The target is a DUF4340 domain-containing protein.

Target sequence: MGQLLRLNFENVDNTFKLLSALPNDRRVDELELLVNGEMKVLQRDGEKWKFKDNENFDSNRLADAIGKAITLRFRII

Starting antibody Fv, numbered sequentially along each chain: VH: QVQLVQSGAEVKKPGASVKVSCKAFGYIFTGANIHWVRQAPGQGLEWVGWISALQGLTRYAQKFQGRVTMTRDTSISTAYMELSRLRSDDTAVYYCARQDLDLDPRLDSWGQGTMVTVSS VL: DIQMTQSPSSVSASVGDRVTIACQASQYVPSVLNWYQQRPGKAPQLLIYAASSLQSGVPSRFSGSGSGTDFTLTINSLQPEDFATYYCQQTHSSPLTFGGGTKLEIK

The predicted pose of the binder on its target:
């Protein structure tokens, strides 16, 4: 179980927690998360991140912000 | 020790509203979501929804959407559930339960329950 | 919505027996299934989380297993205090649905 992290996005605090184990080479296309207490799967979408099976534009902007924060913190390739 | 203490039993007429409170002790209130679960007499558990103590974000089961409102007051570590346009099949014990955001999703602490009776 | 179907709806067993309660999800549930015990007149109490993890303070005679759509709760060496109703709950997606319950009666 990873550490609970916070992200202020568009003046709203959000919490997220990485549930997936990371491979040693840091090459991942999907991540299992707890986002604001709910289970989500974060997927790559080209240069961005989205929530799996989600077409909502506003929630996918949050997904991209979280994915970028995770990429930087955990050095994901 | 984590403890959730709920407001007392309520008797209501059809068409009225009820507001149940849930005061939290023994943990950092904004570190958790509060879930509401109800149980009609002799029946199983039914999830109503949750509120995040930190942001006030909510999720409701669709059958309650439009009739339920969940709020919280972080200054007194208290969550509230208000159910409007009551009908007899809303008669149930209403529980609050804590989801610690630092843990795998689970309801590890429950309030004692609030009986809401809706009768003519 | 994910439907959770518990079976059996009730079971009678003797002290010392091994009892297994099943829970089936209508959709895939990746390891986010919980089990609760509710004694008459009391609030539910968490027994098992993440399908197989034992909550702190819960006796080791309780165990959970399963994945995907099929999950079980097992009670080894049934004790008189295990007379209760047991509920599964999926926490994969809203609404966070419970099973219909299994009432355990001790002969």

All structures and effects here come from comparing computationally predicted complexes, and none is measured.

## Candidate 1

What does VH Q55I/P105L do to the starting design?

Prediction: It ranks worse. Originally, VH Gln55 hydrogen-bonds to target Asn36 and the Asp13 backbone, while VH Pro105 rests on target Leu34. Isoleucine's side chain cannot form those bonds, but the candidate has no reliable pose and neither substitution is isolated.

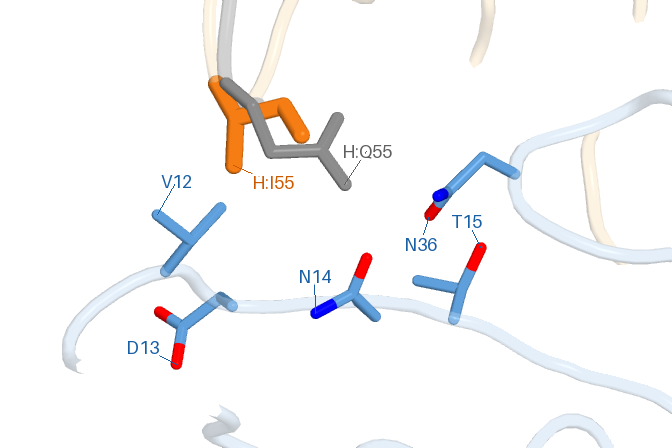
VH Q55I overlaid on the starting pose near target Asp13 and Asn36, with the old side chain gray, the new orange and target residues blue. These views use one predicted model apiece and draw its polar contacts as dashes; the discussion ignores those that don't recur across predictions.

## Candidate 2

How does VH L103Y fare?

Prediction: Weaker binding is expected. VH Leu103 only grazes target Lys17 and Leu34. A bulky ring may not fit there, though the candidate's placement is too uncertain to tell.

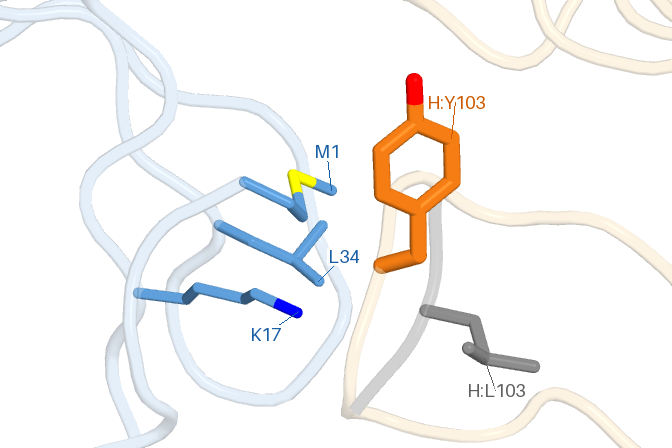
VH L103Y overlaid on the starting pose near target Met1, Lys17 and Leu34.

## Candidate 3

What follows from VH R59Y/D104T?

Prediction: The pair ranks worse. In the starting design, VH Arg59 forms a salt bridge with target Glu38 and VH Asp104 touches target Met1. Losing the charge pair is a plausible cause, unconfirmed with two changes and no dependable structure.

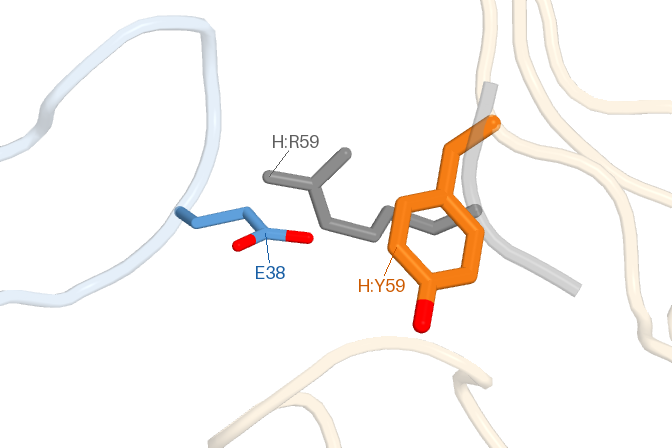
VH R59Y beside target Glu38.

## Candidate 4

Does VH N33R help or hurt?

Prediction: It is predicted to weaken binding. VH Asn33 hydrogen-bonds to the backbone of target Asn36. Arginine may be too long to reproduce that bond, although its own contacts remain unresolved.

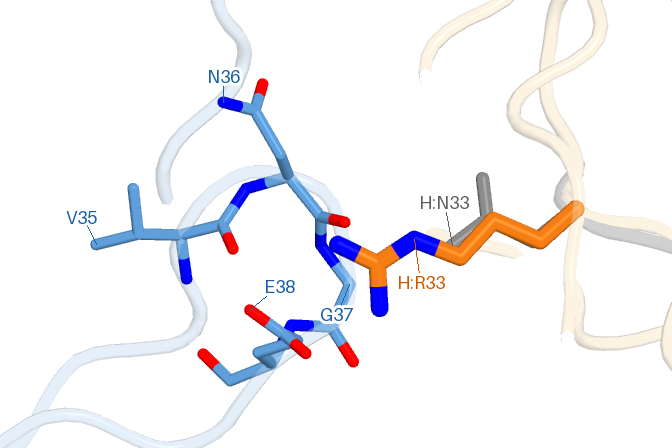
VH N33R overlaid on the starting pose near target Asn36 and Gly37.

## Candidate 5

How does VH L101V/D102F compare with the start?

Prediction: It ranks worse. VH Leu101 lies against target Leu4, and the VH Asp102 backbone hydrogen-bonds to target Lys17. Valine shortens a hydrophobic side chain, while phenylalanine trades charge for bulk. Either could matter, and no trustworthy pose emerges.

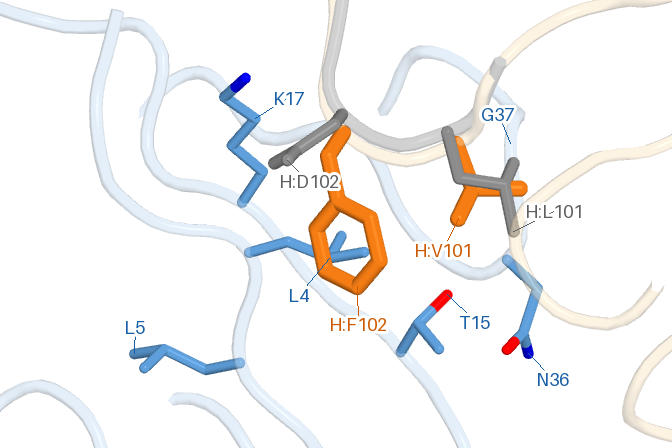
VH L101V/D102F overlaid on the starting pose near target Leu4 and Lys17.

## Candidate 6

What is the effect of VH Q55S/Q99R?

Prediction: Modelled binding weakens. VH Gln55 and Gln99 hydrogen-bond to the target backbone at Asp13 and Gly37, respectively. Serine may be too short or arginine too large for these bonds, but the new geometry is uncertain.

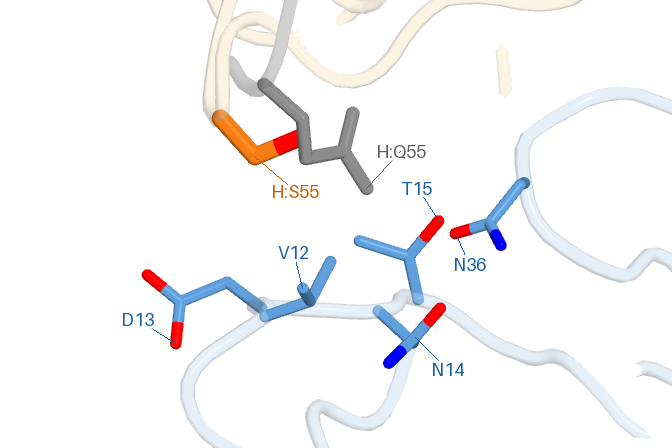
VH Q55S near target Asp13 and Asn36.

## Candidate 7

Where does VL T91S rank?

Prediction: It ranks better than the start and becomes the current lead. Serine keeps threonine's hydroxyl and drops its methyl group. Both residues merely brush target Met39, so the contacts do not explain the gain.

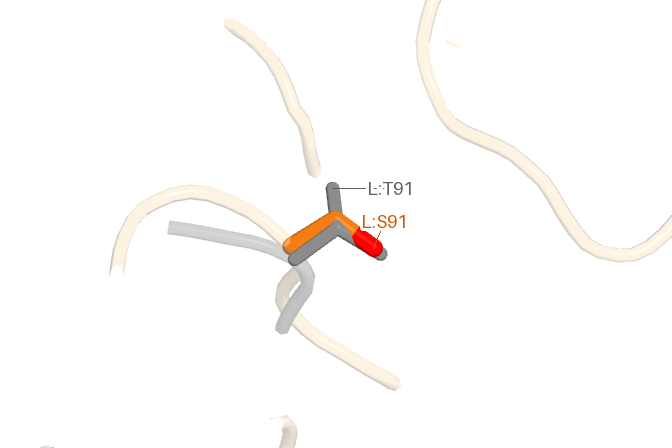
VL T91S, with no target residue near enough to draw.

## Candidate 8

What happens with VH D102V?

Prediction: It ranks far worse than the current lead. VH Asp102 touches target Leu4 and hydrogen-bonds through its backbone to target Lys17. Valine cannot be placed reliably, but it retains the backbone groups, which suggests that the negative side chain near that lysine matters.

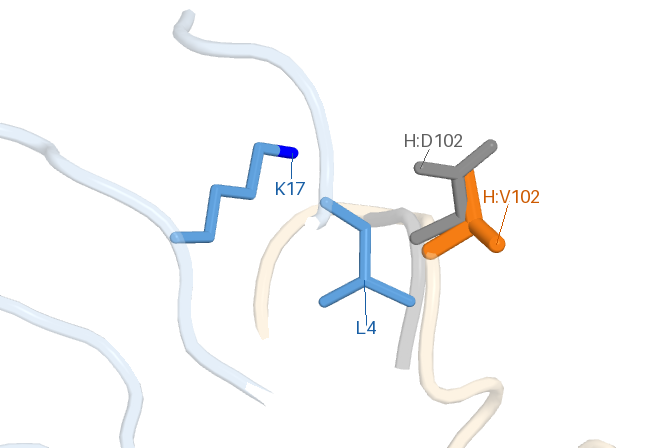
VH D102V beside target Leu4 and Lys17.

## Candidate 9

How does VL V32F affect the design?

Prediction: It is predicted to strengthen binding and joins VL T91S in the current lead. VL Val32 contacts target Met39, whereas phenylalanine meets target Leu19. The larger ring probably covers hydrophobic surface beyond valine's reach.

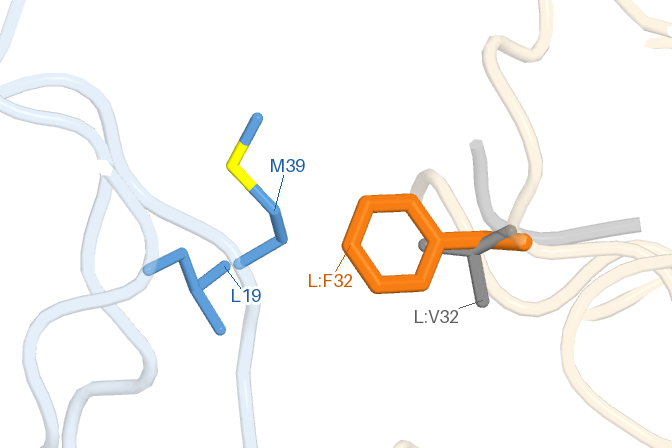
VL V32F with target Leu19 and Met39.

## Candidate 10

What does VH L54H/D102Y do?

Prediction: Much weaker binding is expected. In the current lead, VH Leu54 sits against target Asp13, and VH Asp102 now also forms a salt bridge with target Lys17. Tyrosine cannot supply that charge, echoing D102V, although the pose is unreliable and the histidine may contribute.

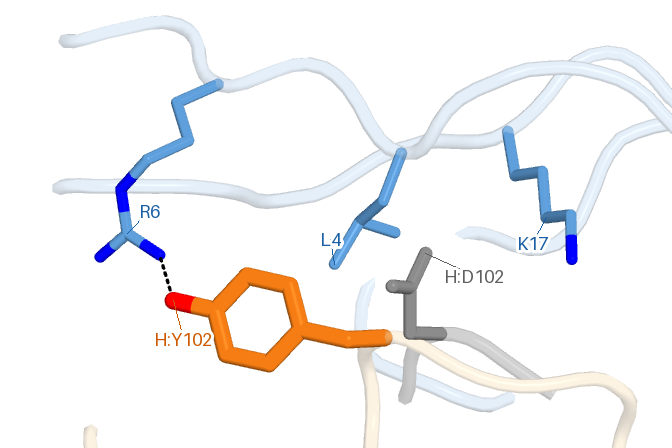
VH D102Y near target Leu4, Arg6 and Lys17.

## Candidate 11

How does VL P30K/H92Y fare?

Prediction: It ranks better, and both substitutions carry forward. VL Pro30 has no consistent target contact, but lysine there forms a salt bridge with target Glu32. VL Tyr92 leans on target Met39, as histidine does. The new charge pair is a plausible explanation, though neither change is tested alone.

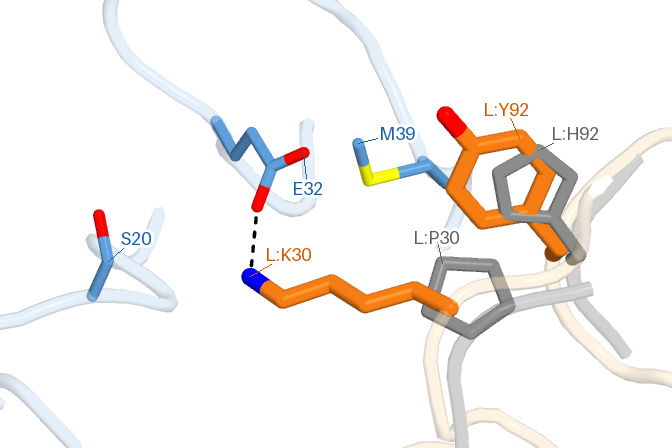
VL P30K/H92Y with target Glu32 and Met39.

## Candidate 12

Does VH L101Y help or hurt?

Prediction: It ranks far worse. Tyrosine gives up leucine's contact with target Leu4 to touch and hydrogen-bond to target Thr15. VL Phe32 gains target Met39, but VH Leu54, Arg59 and Pro105 lose their packing against target Asp13, Glu38 and Leu34, respectively. The ring seems to unsettle more of the interface than its new bond repays.

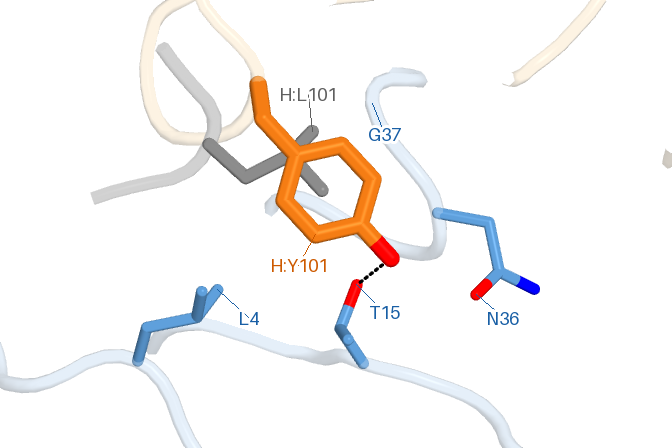
VH L101Y near target Leu4 and Thr15.

## Candidate 13

What follows from VH P105Q?

Prediction: It is predicted to weaken binding. Glutamine keeps the contact with target Leu34 and adds a hydrogen bond to the target Gly37 backbone, while VH Gln55 regains its bond to target Asp13. However, VH Asp104 loses target Met1 and VL Tyr92 loses target Met39. Proline's rigidity may hold the loop in a shape that suits the wider interface.

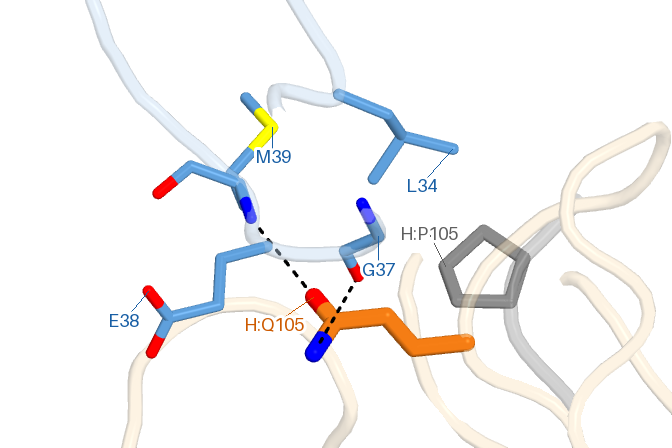
VH P105Q beside target Leu34 and Gly37.

## Candidate 14

Where does VH Q55N rank?

Prediction: It ranks better and becomes the current lead. In the preceding lead, VH Gln55 hydrogen-bonds to target Asn36. Asparagine instead nestles against target Val12 and bonds to the target Asp13 backbone. Holding the amide one carbon closer appears to suit this strand.

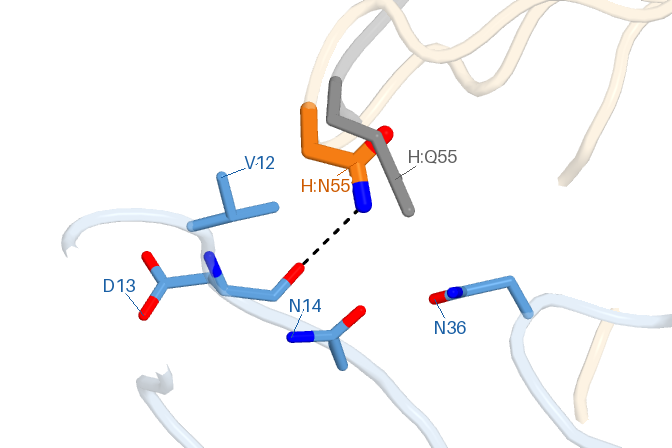
VH Q55N with target Val12, Asp13 and Asn36.

## Candidate 15

What is the effect of VH N55R?

Prediction: Modelled binding weakens sharply. Arginine stretches along target Val12, Asp13 and Asn14, trading the Asp13 backbone bond for one to Asn14. VH Asp102 loses its salt bridge with target Lys17, and VH Leu54 and Asp104 leave target Arg6 and Met1. Accommodating the long side chain may displace these neighbors.

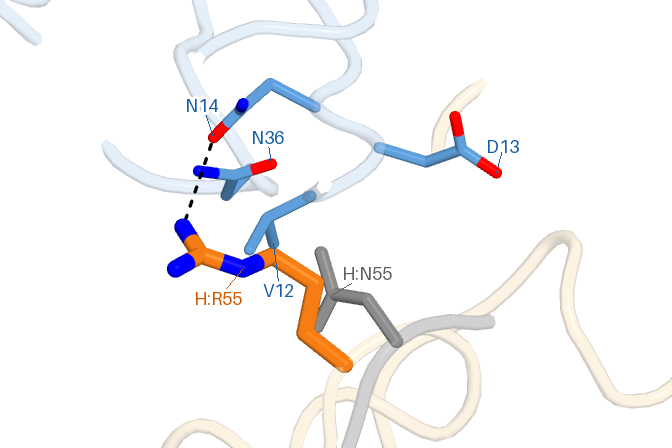
VH N55R near target Val12, Asp13 and Asn14.

## Candidate 16

How does VH L101K compare with the current lead?

Prediction: It ranks far worse. Lysine lies against target Asn36 and Gly37 instead of Leu4, and VH Asp104 loses target Met1. Tyrosine also abandons target Leu4, so that hydrophobic pairing appears important.

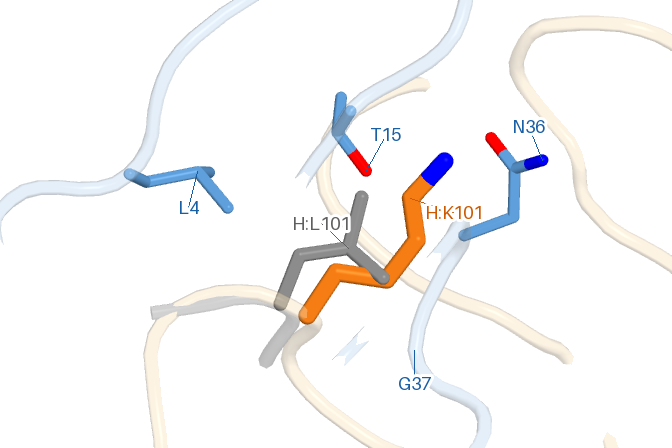
VH L101K with target Leu4, Asn36 and Gly37.

## Candidate 17

What happens with VH P105Y?

Prediction: It ranks worse, leaving the current lead in place. Tyrosine and proline both touch target Leu34, so the contacts offer no explanation. As with glutamine, losing proline's backbone constraint may be the cost.

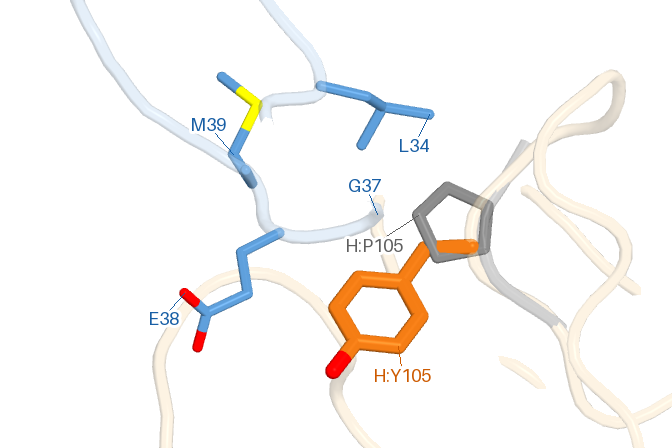
VH P105Y near target Leu34 and Gly37.

## What this target wants

Candidate 14 is best overall and ranks far better than the start. It carries VH Q55N and VL P30K/V32F/T91S/H92Y.

Its sequence: VH: QVQLVQSGAEVKKPGASVKVSCKAFGYIFTGANIHWVRQAPGQGLEWVGWISALNGLTRYAQKFQGRVTMTRDTSISTAYMELSRLRSDDTAVYYCARQDLDLDPRLDSWGQGTMVTVSS VL: DIQMTQSPSSVSASVGDRVTIACQASQYVKSFLNWYQQRPGKAPQLLIYAASSLQSGVPSRFSGSGSGTDFTLTINSLQPEDFATYYCQQSYSSPLTFGGGTKLEIK

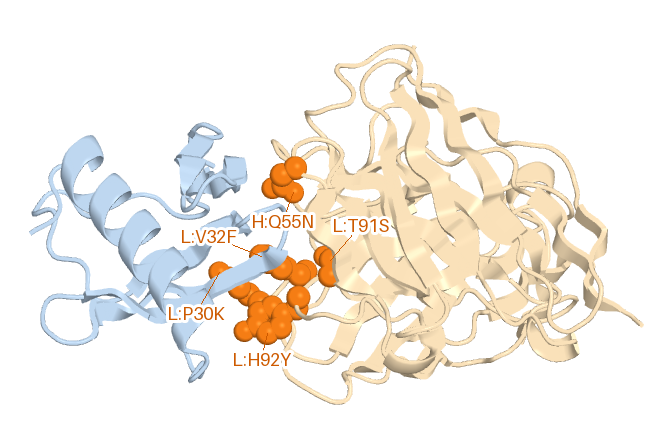
The whole complex, with the target pale blue, the binder pale orange and side chains changed from the start as orange spheres.

In the third VH binding loop, the predictions favor hydrophobic Leu101 against target Leu4, acidic Asp102 beside target Lys17, and rigid Pro105 on target Leu34. They also favor amides that reach the target backbone: VH Asn55 at Asp13, VH Asn33 at Asn36 and, less certainly, VH Gln99 at Gly37. VH Trp50 and Arg59 engage target Glu38 in the confidently modelled final interface, though neither is varied alone.

On VL, the predictions favor aromatic Phe32 over target Leu19 and Met39, along with a small serine at position 91. VL Lys30 and Tyr92 are favored together, placing a positive charge by target Glu32 and a ring on target Met39.

The predictions disfavor arginine at VH 33 or 55, tyrosine or lysine at VH 101, tyrosine at VH 103, and removing VH Asp102 or Pro105. An added hydrogen bond is a poor guide here when established contacts are lost elsewhere.